The target is a LuxR-family regulatory protein from Actinoplanes.

Target sequence: MNDAFRTAPRRSRPSSELTDREVQVLTLVSHGKTNKQIGAVLYLSPATIHSHLKKVFRKLDANDRAHAVAQAFRAGMLQ

Starting minibinder sequence: MTPREKWEKLKDEPGGGEEAREALETERDSLIELYEELRDRLSPEERRRFRERLRDMDRALESGDIEEMIEAMAEYADLSEEIMKKLEEEERAR

Predicted starting complex, target first:
Amino acid sequence: MNDAFRTAPRRSRPSSELTDREVQVLTLVSHGKTNKQIGAVLYLSPATIHSHLKKVFRKLDANDRAHAVAQAFRAGMLQ
Amino acid sequence: MTPREKWEKLKDEPGGGEEAREALETERDSLIELYEELRDRLSPEERRRFRERLRDMDRALESGDIEEMIEAMAEYADLSEEIMKKLEEEERAR
Repeated sequence: MNDAFRTAPRRSRPSSELTDREVQVLTLVSHGKTNKQIGAVLYLSPATIHSHLKKVFRKLDANDRAHAVAQAFRAGMLQ
Repeated sequence: MTPREKWEKLKDEPGGGEEAREALETERDSLIELYEELRDRLSPEERRRFRERLRDMDRALESGDIEEMIEAMAEYADLSEEIMKKLEEEERAR
């Protein structure tokens, strides 16, 4: 098995891909921000951030924040 | 600065009314999703408060009044924070 088939992570438009807002939220999570801090930046309530992250966790098949961030880096959704 | 104070600054910004509307529409969609997620775990009083906030958001959006929209966002933020604390406590208990 060679590494000649190493490919870029998927960043196309499948239905399960993160929206731009979801990437924005997850990026702030990766910087150690809380839902409250993220909400303050985006003018959204912490509950709305929670709702976005719930969708992110579902889309990435992730169990928690750290797992979601790791999965997103592996998929090339975060840079 | 409190979340209410931050949203109040939108009144003084160019395009602040449009930004407030977009934020409130986002919060309304979140409220609906949160209610559907939590409905069976909410007391009747909590369900009533969720529906009251939804009505307030719809009324503010229909009016187009930036002050009403900001108030609706702030009232929902307060309610949602209380509910999120309850859910975190329930998860620890189980």

All structures and effects on binding described here are computed predictions rather than measurements.

The starting sequence serves as the first template, the running best on which each design is built and against which it is judged. The first design makes the edit E27L in helix 2 of the binder. The template has no reliable pose on the target, so the glutamate has no assignable contacts. The edit is expected to hurt binding and is not kept. The pose remains uncertain, though the loss of an acidic side chain able to accept hydrogen bonds is a possible cause.

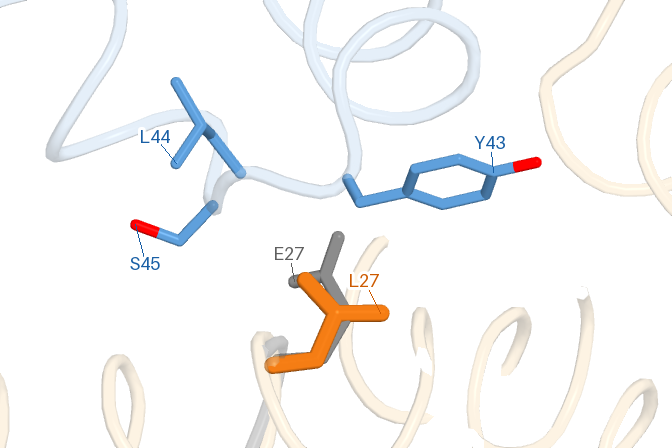
The E27L edit with target Y43, L44 and S45, the old binder laid onto the new pose; in all close-ups the old side chain is gray, the new one orange and the target's residues blue. Each close-up shows one of several predicted models, with close polar atoms joined by dashes; the text goes by what most predictions agree on, which may be fewer bonds.

The next design carries S30H, replacing a small helix 2 serine, whose partners are likewise unresolved, with an imidazole ring. It is predicted to bind worse than the template. No dependable contacts emerge for the histidine, but the position may have little room for a larger side chain.

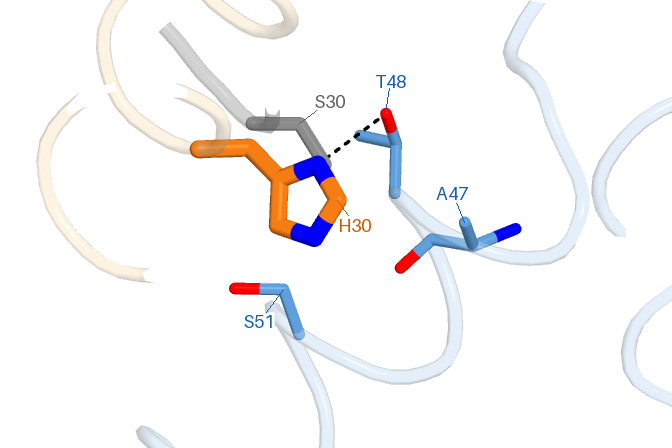
The S30H edit with target A47, T48 and S51.

Returning to binder position 27, E27R exchanges the glutamate for a long, positively charged arginine. This edit is predicted to destabilize the complex, and the binder's placement is still unsettled. Since neither leucine nor arginine substitutes for glutamate, the carboxylate itself may matter.

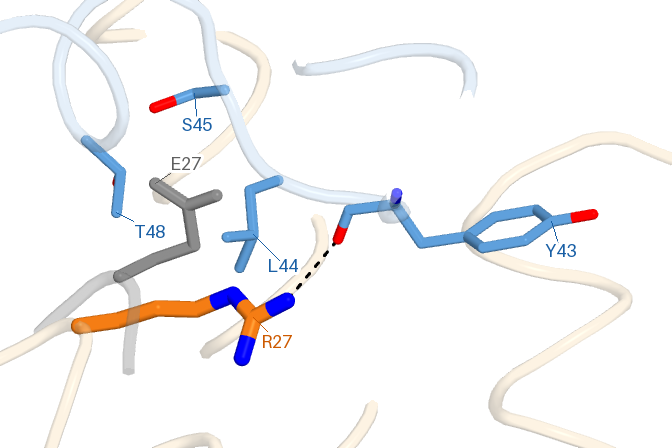
The E27R edit with target Y43, L44, S45 and T48.

Two edits are then made together: W7I removes a tryptophan from helix 1, and E19W adds one to helix 2. Neither original residue can be assigned a partner in the template. Predicted binding is essentially unchanged, and the pair is set aside. Without a trustworthy pose or separate variants, two neutral edits cannot be distinguished from two that cancel.

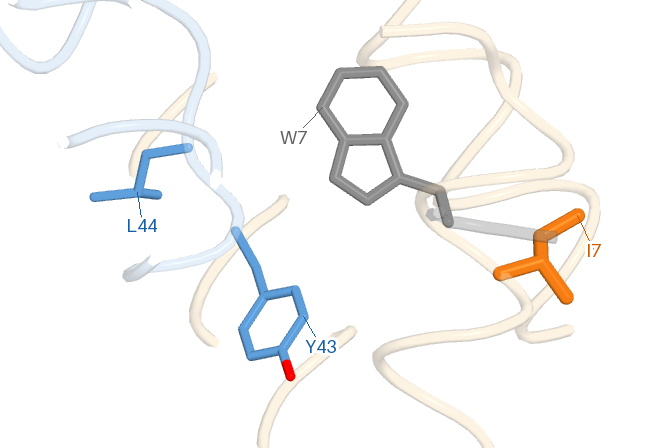
The W7I edit with target Y43 and L44.

With E27I, the helix 2 glutamate gives way to a β-branched hydrophobic residue. The design is predicted to bind worse and again has no well-defined pose. Isoleucine is less suited to a helix than glutamate, but that would not account for leucine and arginine, both good helix formers. The simpler inference is that all three edits remove a useful acidic group.

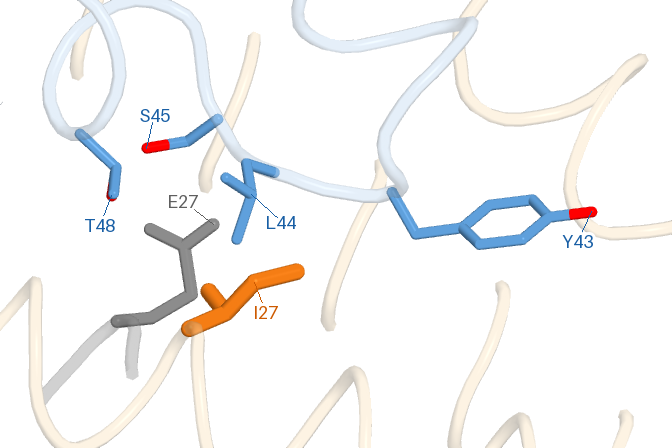
The E27I edit with target Y43, L44, S45 and T48.

The edit S30Y retains a hydroxyl at binder position 30 but moves it to the end of a large aromatic ring. It is expected to hurt. The tyrosine's contacts cannot be established, although the agreement with S30H suggests that this position prefers a compact side chain and that hydrogen-bonding capacity alone is insufficient.

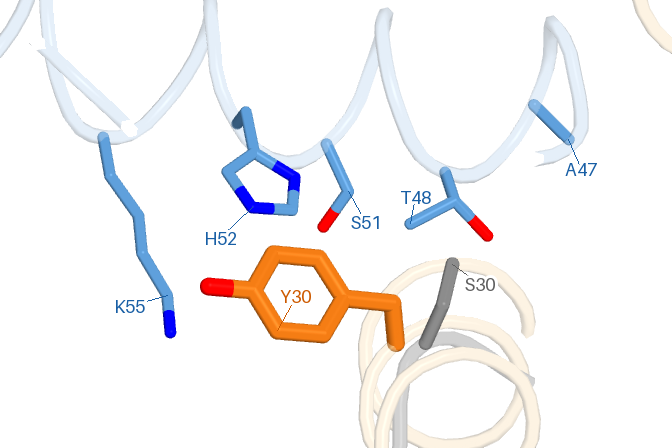
The S30Y edit with target A47, T48, S51, H52 and K55.

In helix 4, E81W replaces a glutamate of undetermined contacts with a broad indole ring. The predicted stability of the complex stays about the same, and the template is retained. The added hydrophobic surface does not settle the binder into a definite orientation.

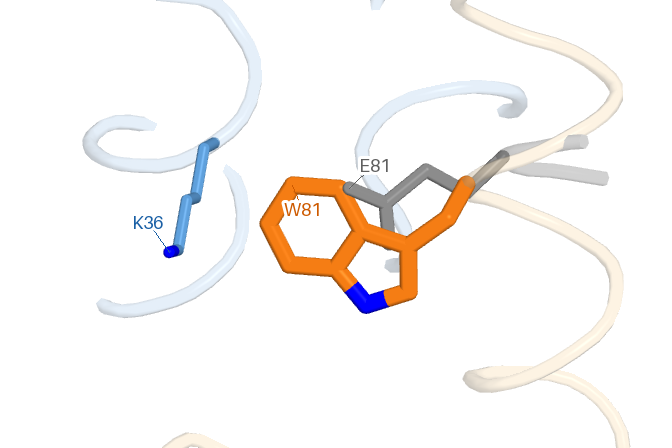
The E81W edit with target K36.

Also in helix 4, Y76M trades a tyrosine, with no partner yet defined, for a flexible methionine. The edit is predicted to destabilize the complex. The aromatic ring may support packing within the binder or against the target, but the pose is too uncertain to say which.

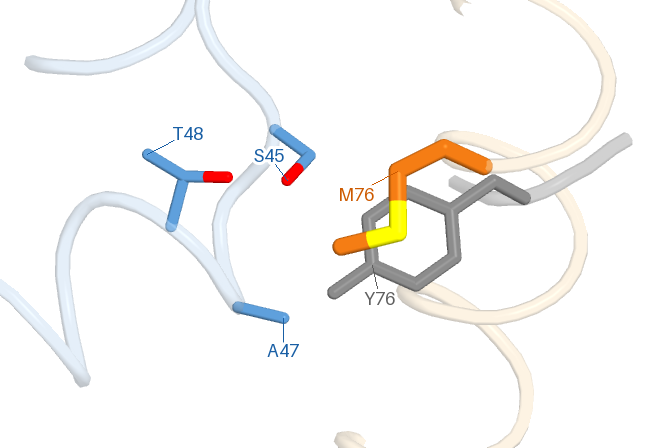
The Y76M edit with target S45, A47 and T48.

At the adjacent binder position, A77T adds a hydroxyl and a branch to an alanine whose contacts are equally unknown. It is expected to make little difference and is not carried forward. The model offers no firm placement from which to interpret the threonine.

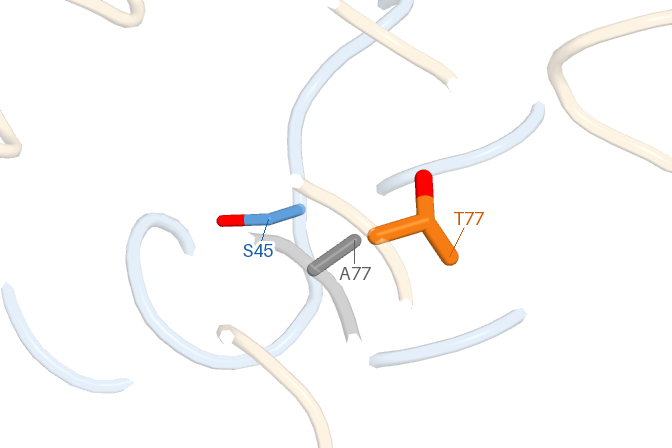
The A77T edit with target S45.

The following design, still built on the starting sequence, makes the edit A23S, adding a hydroxyl to a helix 2 alanine with no established partner. It is predicted to bind better and becomes the template. The binder now adopts a credible pose, in which its S23 forms a hydrogen bond to the backbone of Y43, in a loop of the target. Loops often leave backbone groups available for pairing, and a short polar side chain that satisfies one could plausibly fix the binder's position.

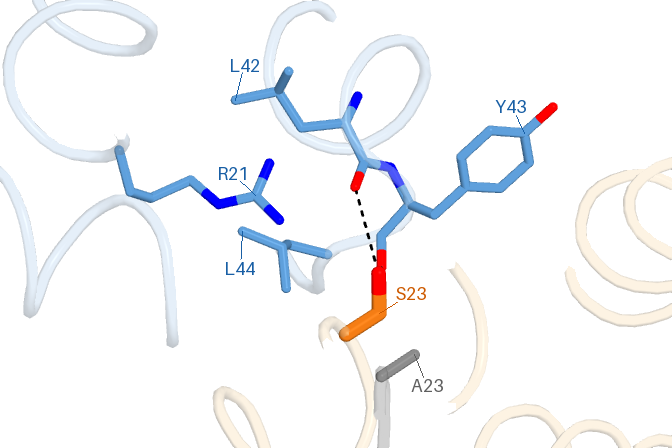
The A23S edit with target R21, L42, Y43 and L44.

On this template, L10F enlarges a helix 1 leucine that rests against target Y43. The edit is expected to hurt and is discarded. The phenylalanine makes no persistent contact with the target, and binder W7 and E19 also lose their packing against Y43. The larger, more rigid ring probably disturbs the way these binder residues fit around the tyrosine, so the effect extends beyond the edited position.

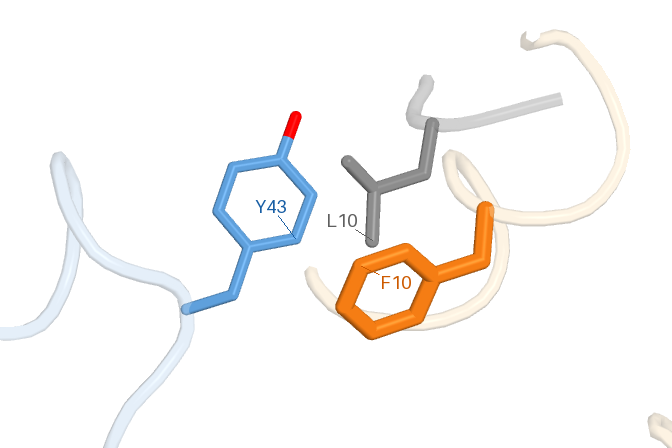
The L10F edit with target Y43.

The edit D29E lengthens an acidic side chain in helix 2 by one methylene group. The original aspartate has no lasting contact with the target. The change is predicted to stabilize the complex and joins A23S in the template. The glutamate only grazes target K55, but contacts shift elsewhere. Binder P3 now meets target G39, while binder W7 gains a hydrogen bond to the backbone of target Y43 and packs against target S45. In exchange, binder S30 loses its hydrogen bond to target S51, and binder L34 and I83 lose contact with target A47. Glutamate's greater helix propensity and longer reach toward the lysine may both contribute, though so marginal a contact does not by itself explain the gain.

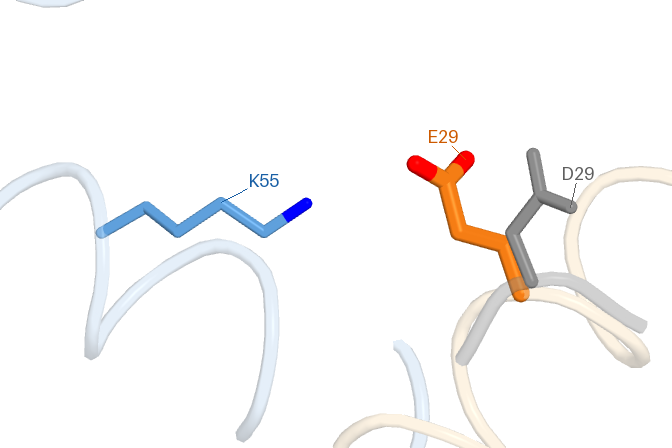
The D29E edit with target K55.

The next design combines K6M in helix 1 with Y76W in helix 4. In the template, the lysine packs against target Y43, and the tyrosine lightly brushes target S45, A47 and T48. Together the edits are expected to help, and both are carried forward. The methionine lies against target A40, Y43 and L44, whereas the tryptophan makes only glancing contact with target S45 and T48. The hydrogen bond from binder S30 to target S51 returns, while packing is lost between binder P3 and target G39 and between binder M84 and target A47. An uncharged, flexible methionine seems well matched to this hydrophobic patch, and tryptophan preserves the aromatic character that Y76M removed. Neither edit is tested alone, however, so the benefit belongs to the pair.

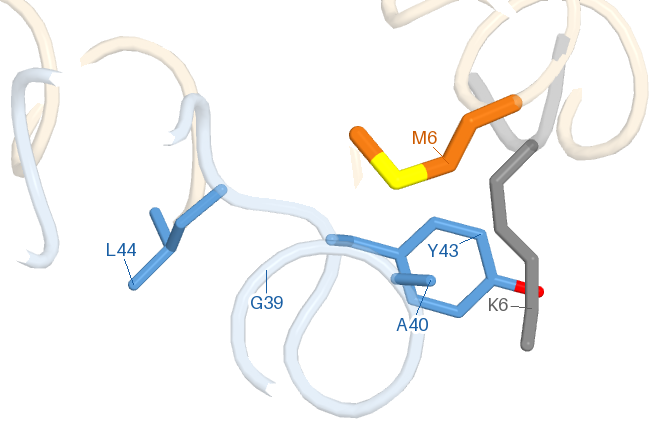
The K6M edit with target G39, A40, Y43 and L44, the old binder laid onto the new pose.

The edit R39L replaces a helix 2 arginine that does not steadily engage the target. Predicted binding is about equal to that of the template, which stands. The leucine finds no regular partner on the target either, which probably explains why removing the charge matters so little.

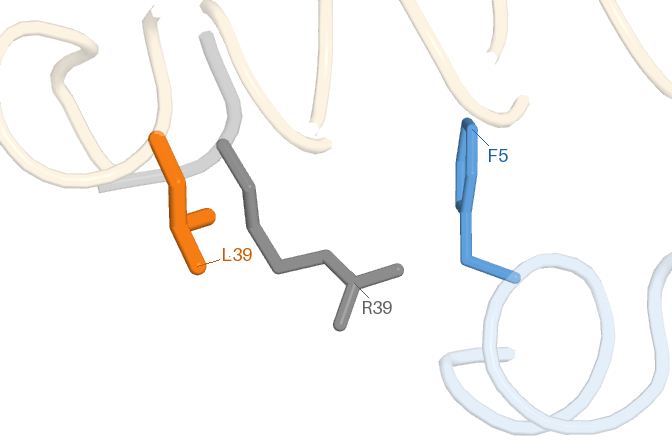
The R39L edit with target F5.

In helix 3, R55V substitutes a short, branched valine for another binder arginine without sustained target contacts. The edit is expected neither to help nor to hurt appreciably and is left out. Valine also forms no stable contact, consistent with a position outside the interface.

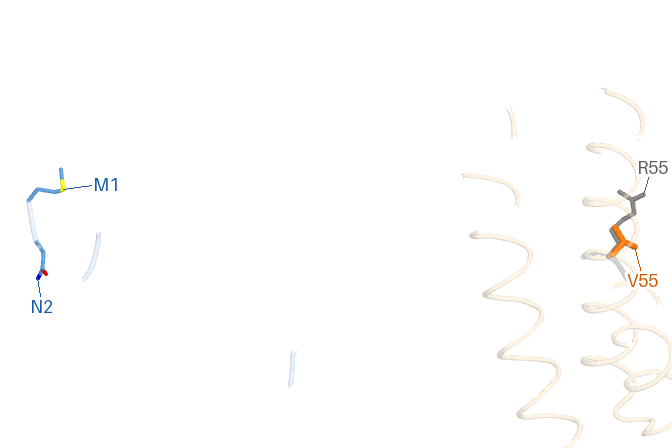
The R55V edit with target M1 and N2.

The edit E33W places a tryptophan in helix 2, where the template's glutamate packs against target K55 and forms a salt bridge with it. This design is predicted to bind better and becomes the template. The salt bridge is gone, but the indole spreads across target S51, K54, K55 and R58, and binder L34 gains packing against target S51. Binder E37 gives up its packing and salt bridge with target K54 and pairs with target R58 instead. Lysine and arginine carry long aliphatic stems beneath their charged ends, and covering these with a flat ring probably outweighs the lost ion pair.

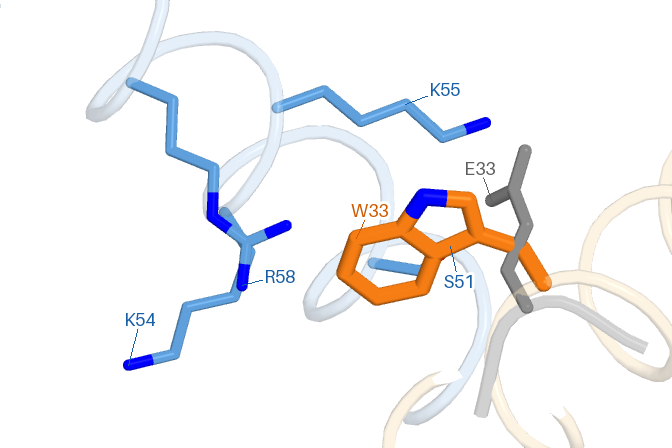
The E33W edit with target S51, K54, K55 and R58.

The best design overall therefore carries K6M, A23S, D29E, E33W and Y76W. It has a confidently modelled interface and is predicted to bind far better than the starting sequence.

Final minibinder sequence: MTPREMWEKLKDEPGGGEEARESLETERESLIWLYEELRDRLSPEERRRFRERLRDMDRALESGDIEEMIEAMAEWADLSEEIMKKLEEEERAR

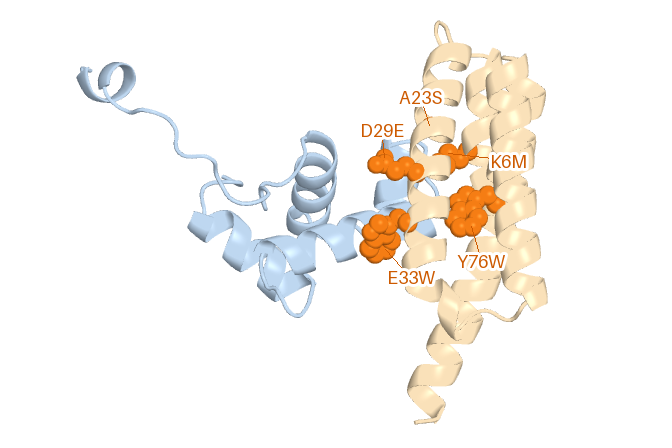
The whole final complex, with the target in pale blue, the binder in pale orange and the side chains that differ from the start as orange spheres.

The predictions favor a binder that encloses the target's Y43–S45 loop and continues along the helix that follows it. At the loop, they favor closely fitted, largely hydrophobic packing: binder M6, W7, L10 and E19 surround target Y43, while binder M6, W7, T26 and E27 contact target L44. Polar groups appear to set the alignment. Binder W7 and the small S23 hydrogen-bond to the backbone of target Y43, binder E27 bonds to the backbone and side chain of target S45 and to target T48, and binder S30 bonds to target T48 and S51. This network offers a likely explanation for the preference for glutamate at position 27 and serine at position 30, although the substitutions there were made before a pose was resolved.

Along the target's basic helix, the predictions favor a broad aromatic residue at binder position 33, with leucine at 34 against target S51, an acid at 37 paired with target R58, and methionine at 84 against target H50. Glutamate is preferred to aspartate at binder position 29, and an aromatic ring seems worth keeping at 76, despite their slight contacts. The edits to avoid are those that remove the carboxylate at 27, add bulk at 30, put phenylalanine at 10 or put methionine at 76. The substitutions tried at binder positions 39, 55, 77 and 81 offer no clear predicted benefit.